Engineer: The target is DC-UbP/UBTD2 N-terminal domain-containing protein.

Target sequence: MGCASSTPVEEGTTGSNPFDALPAKEKPTKQYARPKWKSQEPMTLSQLQKKREEFWDTQPHYGGDRNIWDALKAACEADQETAKLLIESAGIIVAAHDMTVCYDERGAKYELPKYVLSEPVNLAKDQ

Starting nanobody sequence: QVKLEESGGGLVQAGGSLRLSCAASGSVSSINNMGWFRQAPGKEREFVADITLGSGTIYYADSVKGRFTIYRDNYKNTVYLQMNSLKPEDTAVYYCNANLRYRNRGYWGQGTQVTVSS

The predicted pose of the binder on its target:
Amino acid sequence: MGCASSTPVEEGTTGSNPFDALPAKEKPTKQYARPKWKSQEPMTLSQLQKKREEFWDTQPHYGGDRNIWDALKAACEADQETAKLLIESAGIIVAAHDMTVCYDERGAKYELPKYVLSEPVNLAKDQ
Amino acid sequence: QVKLEESGGGLVQAGGSLRLSCAASGSVSSINNMGWFRQAPGKEREFVADITLGSGTIYYADSVKGRFTIYRDNYKNTVYLQMNSLKPEDTAVYYCNANLRYRNRGYWGQGTQVTVSS
């Protein structure tokens, strides 16, 4: 059992500096894929949003920097280009290509559950 | 608090190997995970590898998978990074990281230089 999907890499800016006269153009640009997942029981969008609100409201109380939590929330709610800018401007290092594991500049680790990053493939209609 | 001391860096030819060590001291019983990051000149710090000390779960950056191995000494508070098949693009300062279980508090070492010549 591992940490939640913590697979490598990196902040968006190792990636961020092709103008630094680096010869390689591949891999310097990070892609933040959104994970595909299936909820154990089907949930509606309303239930998902309530679960997300609970996560974002409670996590800063357990540690980490509020400015980093705010940037991560904004990135999760933004389109891919805006998310990349928010992550880079906040100095966030993304270790997993799907944003599930991030670090701040002080080395603190932030783990994001899949449900704040994408909708489950089995999203149900409100009933 | 936790202090981290890296060692093992140096100059090596492409294709060569190095082993980095990171020794933790202080409040080591609170450490949840330890890992390695690197920063090349003019680039942002990037993730390399991480190990969760309790479960032994390991993660690698795609760029090092299959060439680098992270492991710990079960009897010491030391984590190692075995780096094989080194390439010039692995040239960077390598930093050890540790995180506490209950505070999201991270710590960095001062870094050890790895230089891979072609």
């Amino acid at each position: 059992m591992g940490c939640a999907s913590s697979t490598p890499v990196e902040e968006g800016t190792t990636g961020s500096n092709p103008f630094d006269a680096l010869p390689a153009k591949e891999k310097p640009t990070k892609q933040y894929a959104r994970p595909k997942w299936k909820s154990q029981e089907p949930m509606t969008l309303s239930q998902l949003q309530k679960k997300r609100e609970e996560f974002w409201d409670t996590q800063p109380h357990y540690g980490g920097d509020r400015n980093i939590w705010d940037a991560l929330k904004a990135a999760c709610e933004a389109d891919q280009e805006t998310a990349k800018l928010l992550i880079e401007s906040a100095g966030i290092i993304v270790a997993a290509h799907d944003m599930t594991v991030c670090y701040d500049e002080r080395g603190a680790k932030y783990e994001l559950p899949k449900y704040v990053l994408s909708e489950p493939v089995n999203l149900a209609k409100d009933q | 608090q936790v202090k981290l001391e890296e060692s093992g860096g140096g100059l090596v030819q492409a294709g060569g190997s190095l082993r980095l060590s990171c020794a933790a001291s202080g409040s080591v019983s609170s450490i949840n995970n330890m890992g390695w990051f690197r920063q090349a000149p003019g680039k942002e710090r990037e993730f390399v590898a991480d190990i969760t000390l309790g479960s032994g779960t390991i993660y690698y950056a795609d760029s090092v998978k299959g060439r680098f191995t992270i492991y710990r000494d079960n009897y010491k508070n030391t984590v190692y990074l075995q780096m094989n098949s080194l390439k010039p693009e692995d040239t960077a300062v390598y930093y050890c990281n540790a995180n506490l279980r209950y505070r999201n508090r991270g710590y960095w070492g001062q870094g050890t230089q790895v230089t891979v010549s072609s």

Analyst: Every structure and binding outcome here is a computer prediction, not a measurement.

Engineer: The first step puts T52→I in the nanobody's CDR2 and G106→A in its CDR3. What happens?

Analyst: The variant ranks lower than the starting design, which remains our reference. Binder T52 has no lasting contact beforehand, while G106 grazes target R106, G107 and A108. An added methyl group might crowd that stretch, but the variant cannot be placed reliably, so its contacts are unknown.

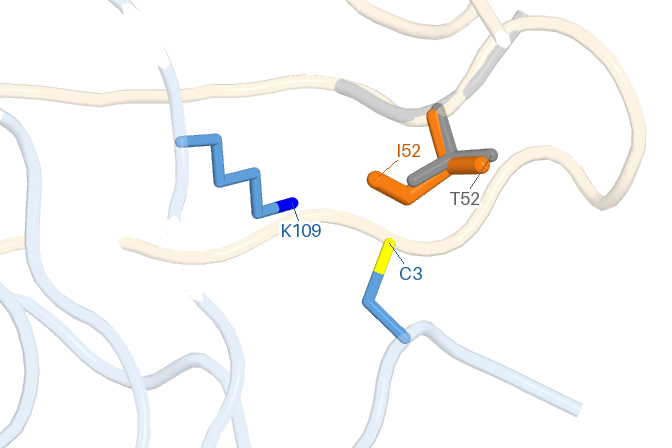
T52→I is overlaid on the earlier pose near target C3 and K109, with the old side chain gray, the new one orange and target residues blue. These views use one predicted model apiece and draw its polar contacts as dashes; the text follows the consensus of the predictions, so the two can differ.

Engineer: What about N104→I and R105→E, both in CDR3?

Analyst: Predicted binding is far stronger, and both substitutions enter the reference. Binder N104 rests against target G63 and hydrogen-bonds to the K109 backbone. With isoleucine, the pose shifts: I104 makes backbone-to-backbone hydrogen bonds with target Y62 and G64 and nestles against Y62, G63, G64 and W69. A hydrophobic side chain plausibly suits this aromatic, glycine-rich patch. Binder position 105 has no stable contact before or after, though its contribution cannot be separated out.

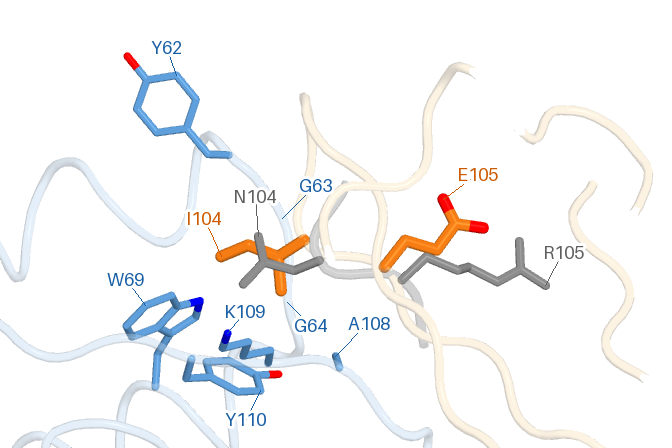
N104→I and R105→E are shown with target Y62, G63, G64, W69 and K109.

Engineer: And T52→I with G106→A on this new reference?

Analyst: Computed binding goes down sharply. In the reference, binder T52 brushes target K109, and G106 still skims target R106 to A108. No dependable pose emerges, so either substitution could be responsible.

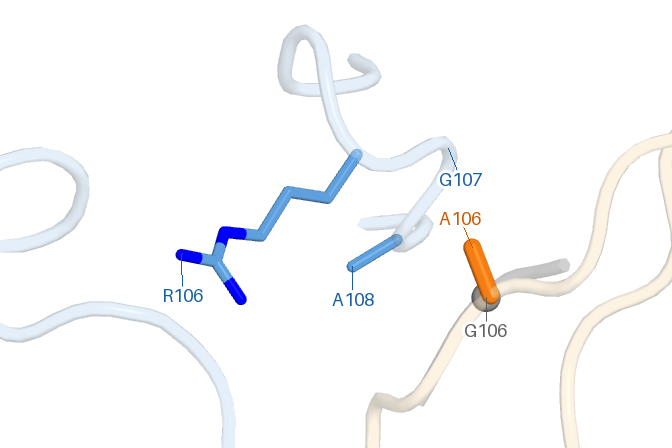
G106→A is overlaid on the earlier pose beside target R106, G107 and A108.

Engineer: How do D50→E in CDR2 and I104→L in CDR3 fare?

Analyst: They score about level with the reference, which stays. Like aspartate, binder E50 hydrogen-bonds to target Y103 and forms a salt bridge with K109. Binder L104 loses the backbone hydrogen bonds but still lies against target G63, G64 and W69, and adds A108, K109 and Y110. Elsewhere, binder Y59 loses contact with target V101. These gains and losses may offset each other.

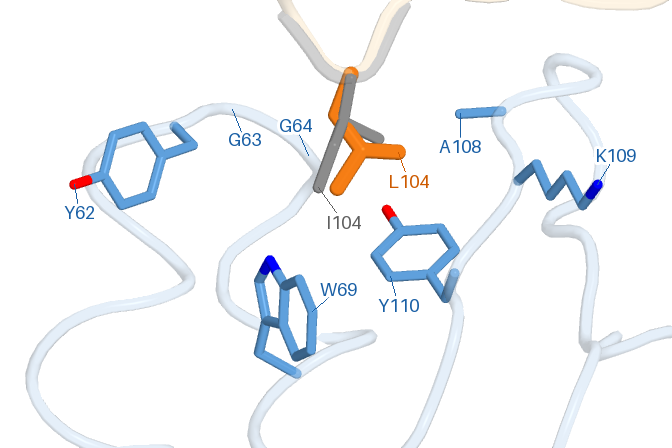
I104→L is shown among target G63, G64, W69, A108, K109 and Y110.

Engineer: What comes of Y59→E in CDR2 with G106→D?

Analyst: That design ranks far lower, with no trustworthy pose. It removes the binder ring that leans on target V101 and puts a carboxylate where glycine lies close to target R106 to A108. Lost packing and crowding are both possible causes.

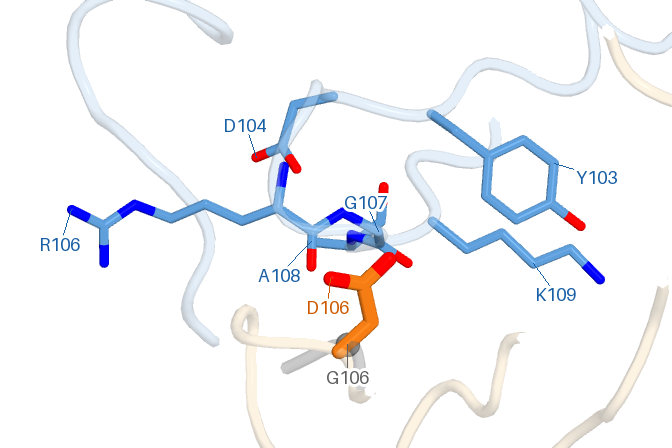
G106→D is laid onto the earlier pose near target D104, R106, G107 and A108.

Engineer: Suppose we pair N33→Y in CDR1 with Y59→L.

Analyst: The pair is predicted to bind much more weakly. Binder N33 lightly contacts target Y103 and K109, where tyrosine may be too bulky, and leucine may not replace Y59 against target V101. The variant's placement is too uncertain to check either idea.

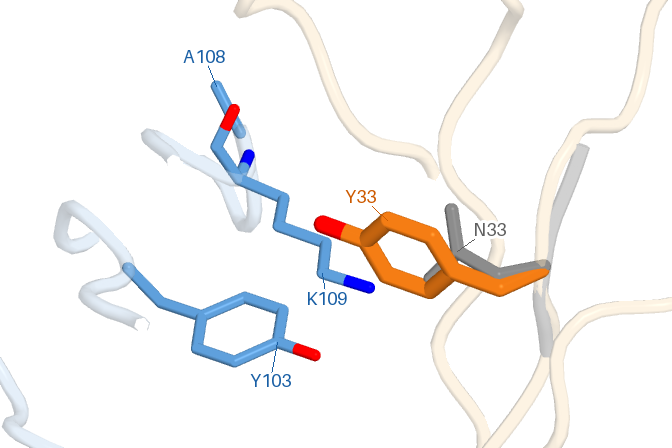
N33→Y is superimposed on the earlier pose with target Y103, A108 and K109.

Engineer: What does N32→K in CDR1 do together with T52→I?

Analyst: Computed binding goes up, making this the reference. Binder N32 has no persistent partner, whereas K32 forms a salt bridge with target E111, a natural match for a long, positive side chain. Binder I52 only brushes target K109, as threonine does. The salt bridge is the likelier cause, though it is not isolated. Since I52 is tolerated here, G106→A becomes the main suspect in the earlier steps that pair them.

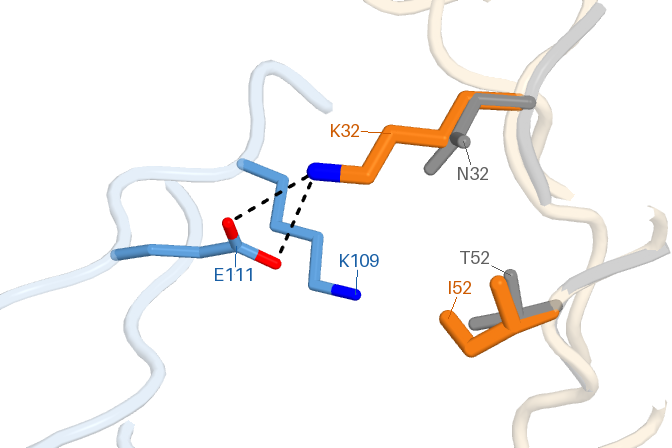
N32→K and T52→I are shown with target K109 and E111, the old binder laid onto the new pose.

Engineer: How about N97→Q and G106→Y in CDR3?

Analyst: They score far below the reference. Binder N97 hydrogen-bonds to the backbone of target G107, which binder G106 also grazes. The longer glutamine could misplace its amide, and tyrosine could crowd the same spot, but there is no reliable pose to confirm this.

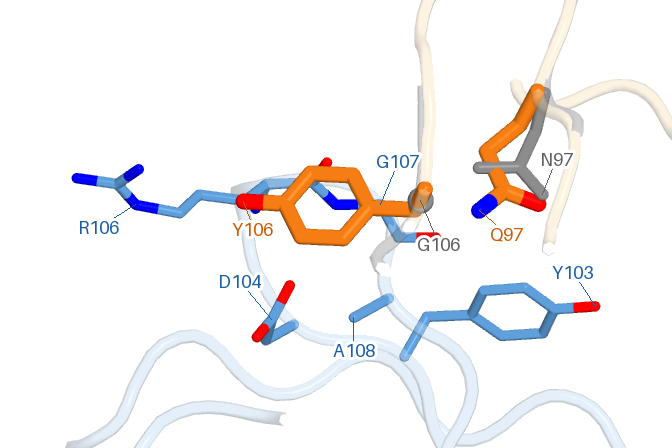
G106→Y and N97→Q are overlaid on the earlier pose near target R106, G107 and A108.

Engineer: And T57→V with Y59→W, in CDR2?

Analyst: Predicted binding is far weaker, and the binder's placement becomes uncertain. Neither position holds a steady target contact in this reference, Y59 having left target V101 when K32 and I52 came in. The contacts do not explain this result.

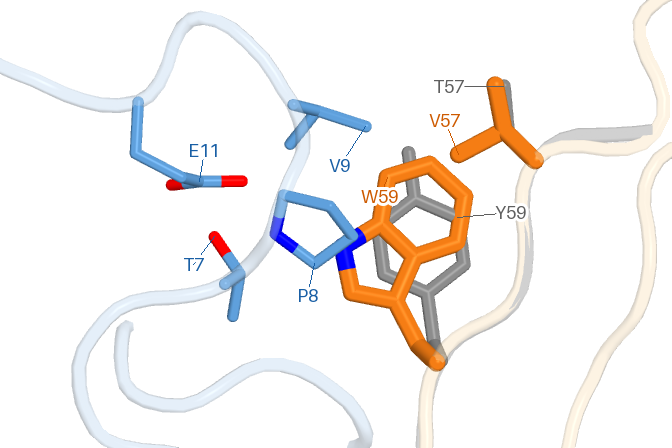
Y59→W and T57→V are laid onto the earlier pose near target T7, P8, V9 and E11.

Engineer: What if K32→N and I104→N restore those starting residues?

Analyst: The design ranks much lower. The pose shifts and the salt bridge to target E111 disappears. Binder N104 still touches target G63 and G64 and regains its hydrogen bond to the K109 backbone, but loses the Y62 and G64 backbone bonds and the aromatic packing. This supports K32 and I104 jointly, since E105 and I52 do not sustain the ranking without them.

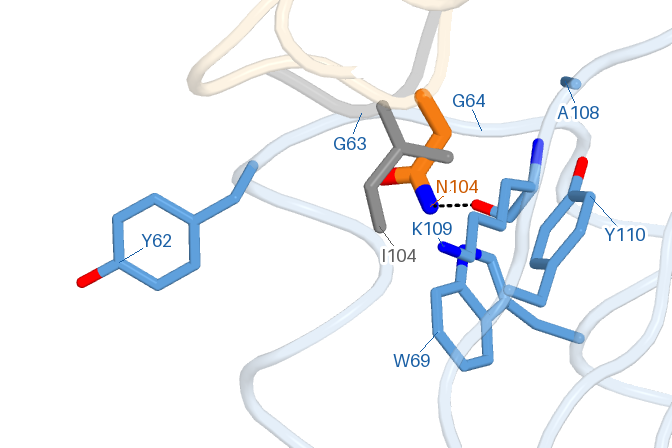
I104→N is shown with target Y62, G63, G64, W69 and K109.

Engineer: Where do D50→F and I58→W, both in CDR2, land?

Analyst: Far below the reference in the ranking, without a credible pose. Phenylalanine can supply neither D50's salt bridge to target K109 nor its hydrogen bond to target Y103, a plausible cost. Binder I58 only skims target P8, but tryptophan's bulk may matter too.

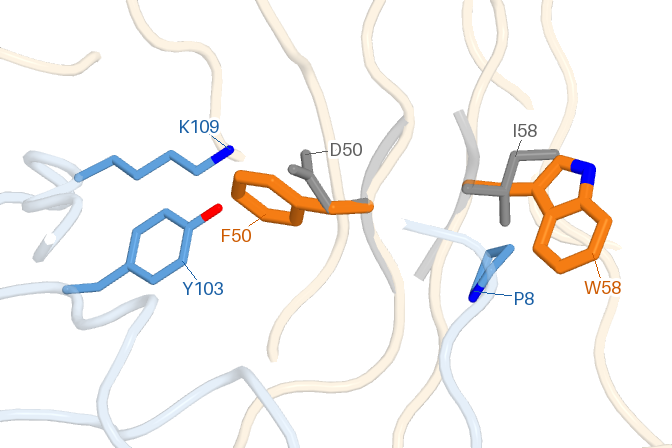
D50→F and I58→W are overlaid on the earlier pose with target P8, Y103 and K109.

Engineer: What follows from Y59→V and G106→I?

Analyst: Computed binding falls steeply, and the new contacts cannot be established. Binder Y59 has no stable contact to lose, while a branched side chain at 106 may not fit beside target R106 to A108.

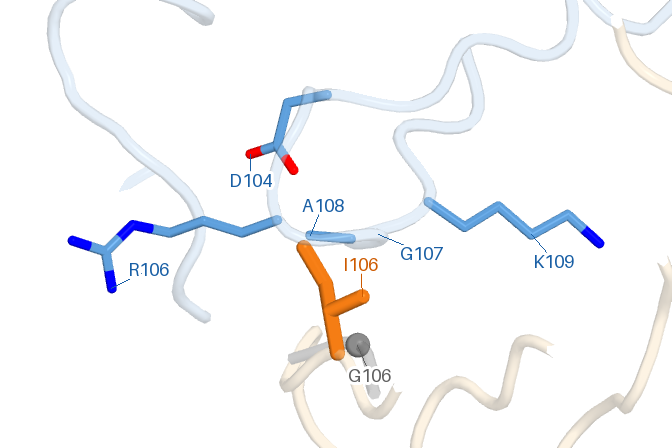
G106→I is superimposed on the earlier pose beside target R106, G107 and A108.

Engineer: How does the binder respond to N99→G and R103→T in CDR3?

Analyst: It is predicted to bind far more weakly, with no settled pose. Binder N99 hydrogen-bonds to the backbone of target G107 and K109 and rests against A108 and K109, whereas binder R103 merely brushes target Y62. Losing the amide seems the greater cost, though the substitutions come together.

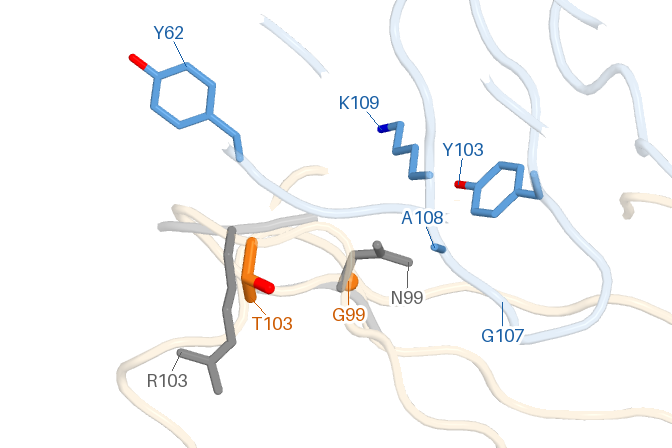
N99→G and R103→T are laid onto the earlier pose with target Y62, G107, A108 and K109.

Engineer: What about D50→E with Y107→R in CDR3?

Analyst: Predicted binding is essentially unchanged, so the reference stands. The pose shifts, yet binder E50 keeps the bonds to target Y103 and K109, suggesting again that the carboxylate matters more than its reach. Binder residue 107 has only glancing contact with target R106 either way.

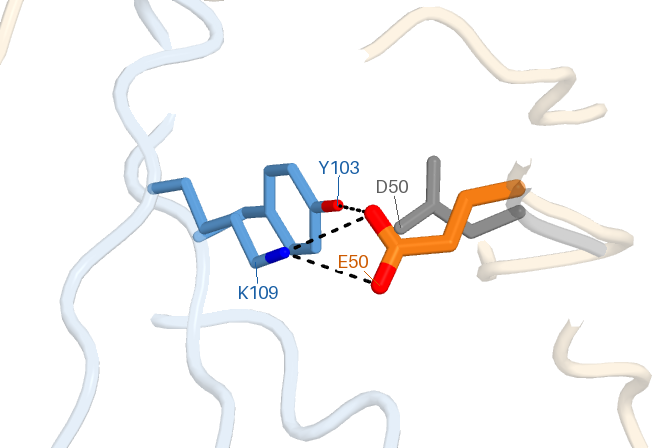
D50→E is shown with target Y103 and K109.

Engineer: And D50→W alongside G106→D?

Analyst: That combination scores far below the reference. It removes the acid facing target K109 and adds a side chain next to target R106 to A108. Either could hurt, and no reliable pose distinguishes them.

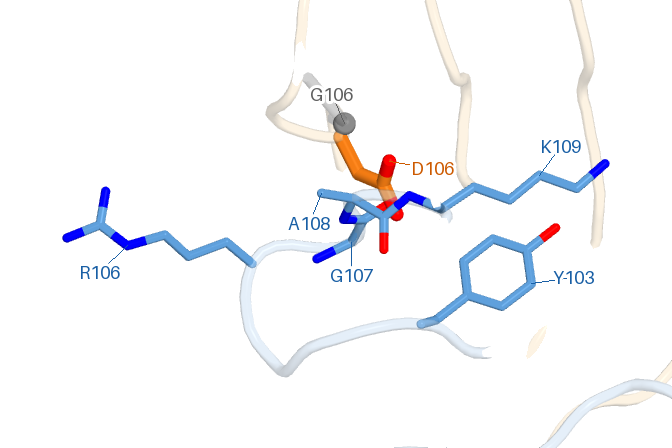
G106→D is overlaid on the earlier pose near target R106, G107, A108 and K109.

Engineer: What happens with Y59→I and N99→W?

Analyst: Computed binding goes down a long way, leaving the pose unresolved. Binder Y59 has no lasting partner in the reference, but tryptophan probably cannot reproduce N99's compact hydrogen bonding to the backbone of target G107 and K109.

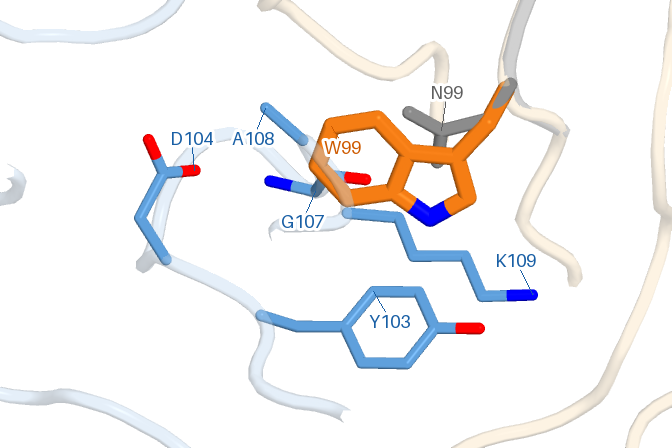
N99→W is laid onto the earlier pose beside target Y103, G107, A108 and K109.

Engineer: Which design ranks highest overall?

Analyst: The one carrying N32→K, T52→I, N104→I and R105→E. It ranks far above the start, and its interface is predicted with confidence.

Its sequence is: QVKLEESGGGLVQAGGSLRLSCAASGSVSSIKNMGWFRQAPGKEREFVADIILGSGTIYYADSVKGRFTIYRDNYKNTVYLQMNSLKPEDTAVYYCNANLRYRIEGYWGQGTQVTVSS

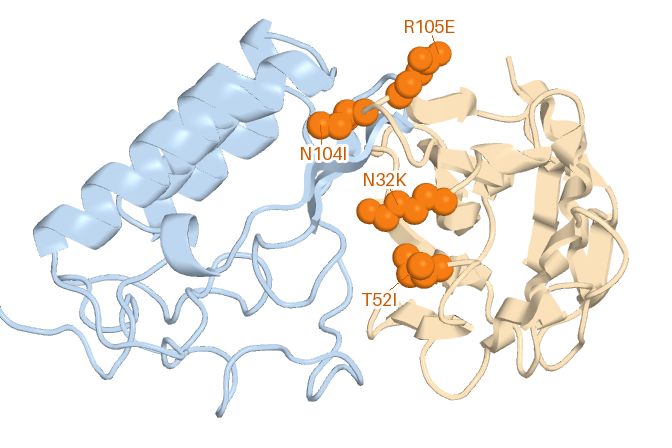
The whole final complex has the target in pale blue, the binder in pale orange and the side chains that differ from the start as orange spheres.

Engineer: So what does this target want from a binder?

Analyst: The predictions favor a hydrophobic residue at binder 104, isoleucine or leucine, against target G63, G64 and W69. They also favor complementary charges: lysine at binder 32 for target E111, and aspartate or glutamate at binder 50 for target K109 and Y103. Compact amides at binder 97 and 99 appear to suit the target backbone at G107 and K109.

The framework contributes modelled contacts too, though no step varies them. Binder F37 and R45 lie against target I93, F37 also meets target Y103, and F47 covers target A95. Binder W108 hydrogen-bonds to the backbone of target E105 and R106.

The predictions disfavor replacing binder G106, putting an aromatic residue at 50, or changing N97 or N99. Every variant replacing binder Y59 also ranks far lower, for unclear reasons. Because all substitutions come in pairs, these preferences for individual positions remain inferences.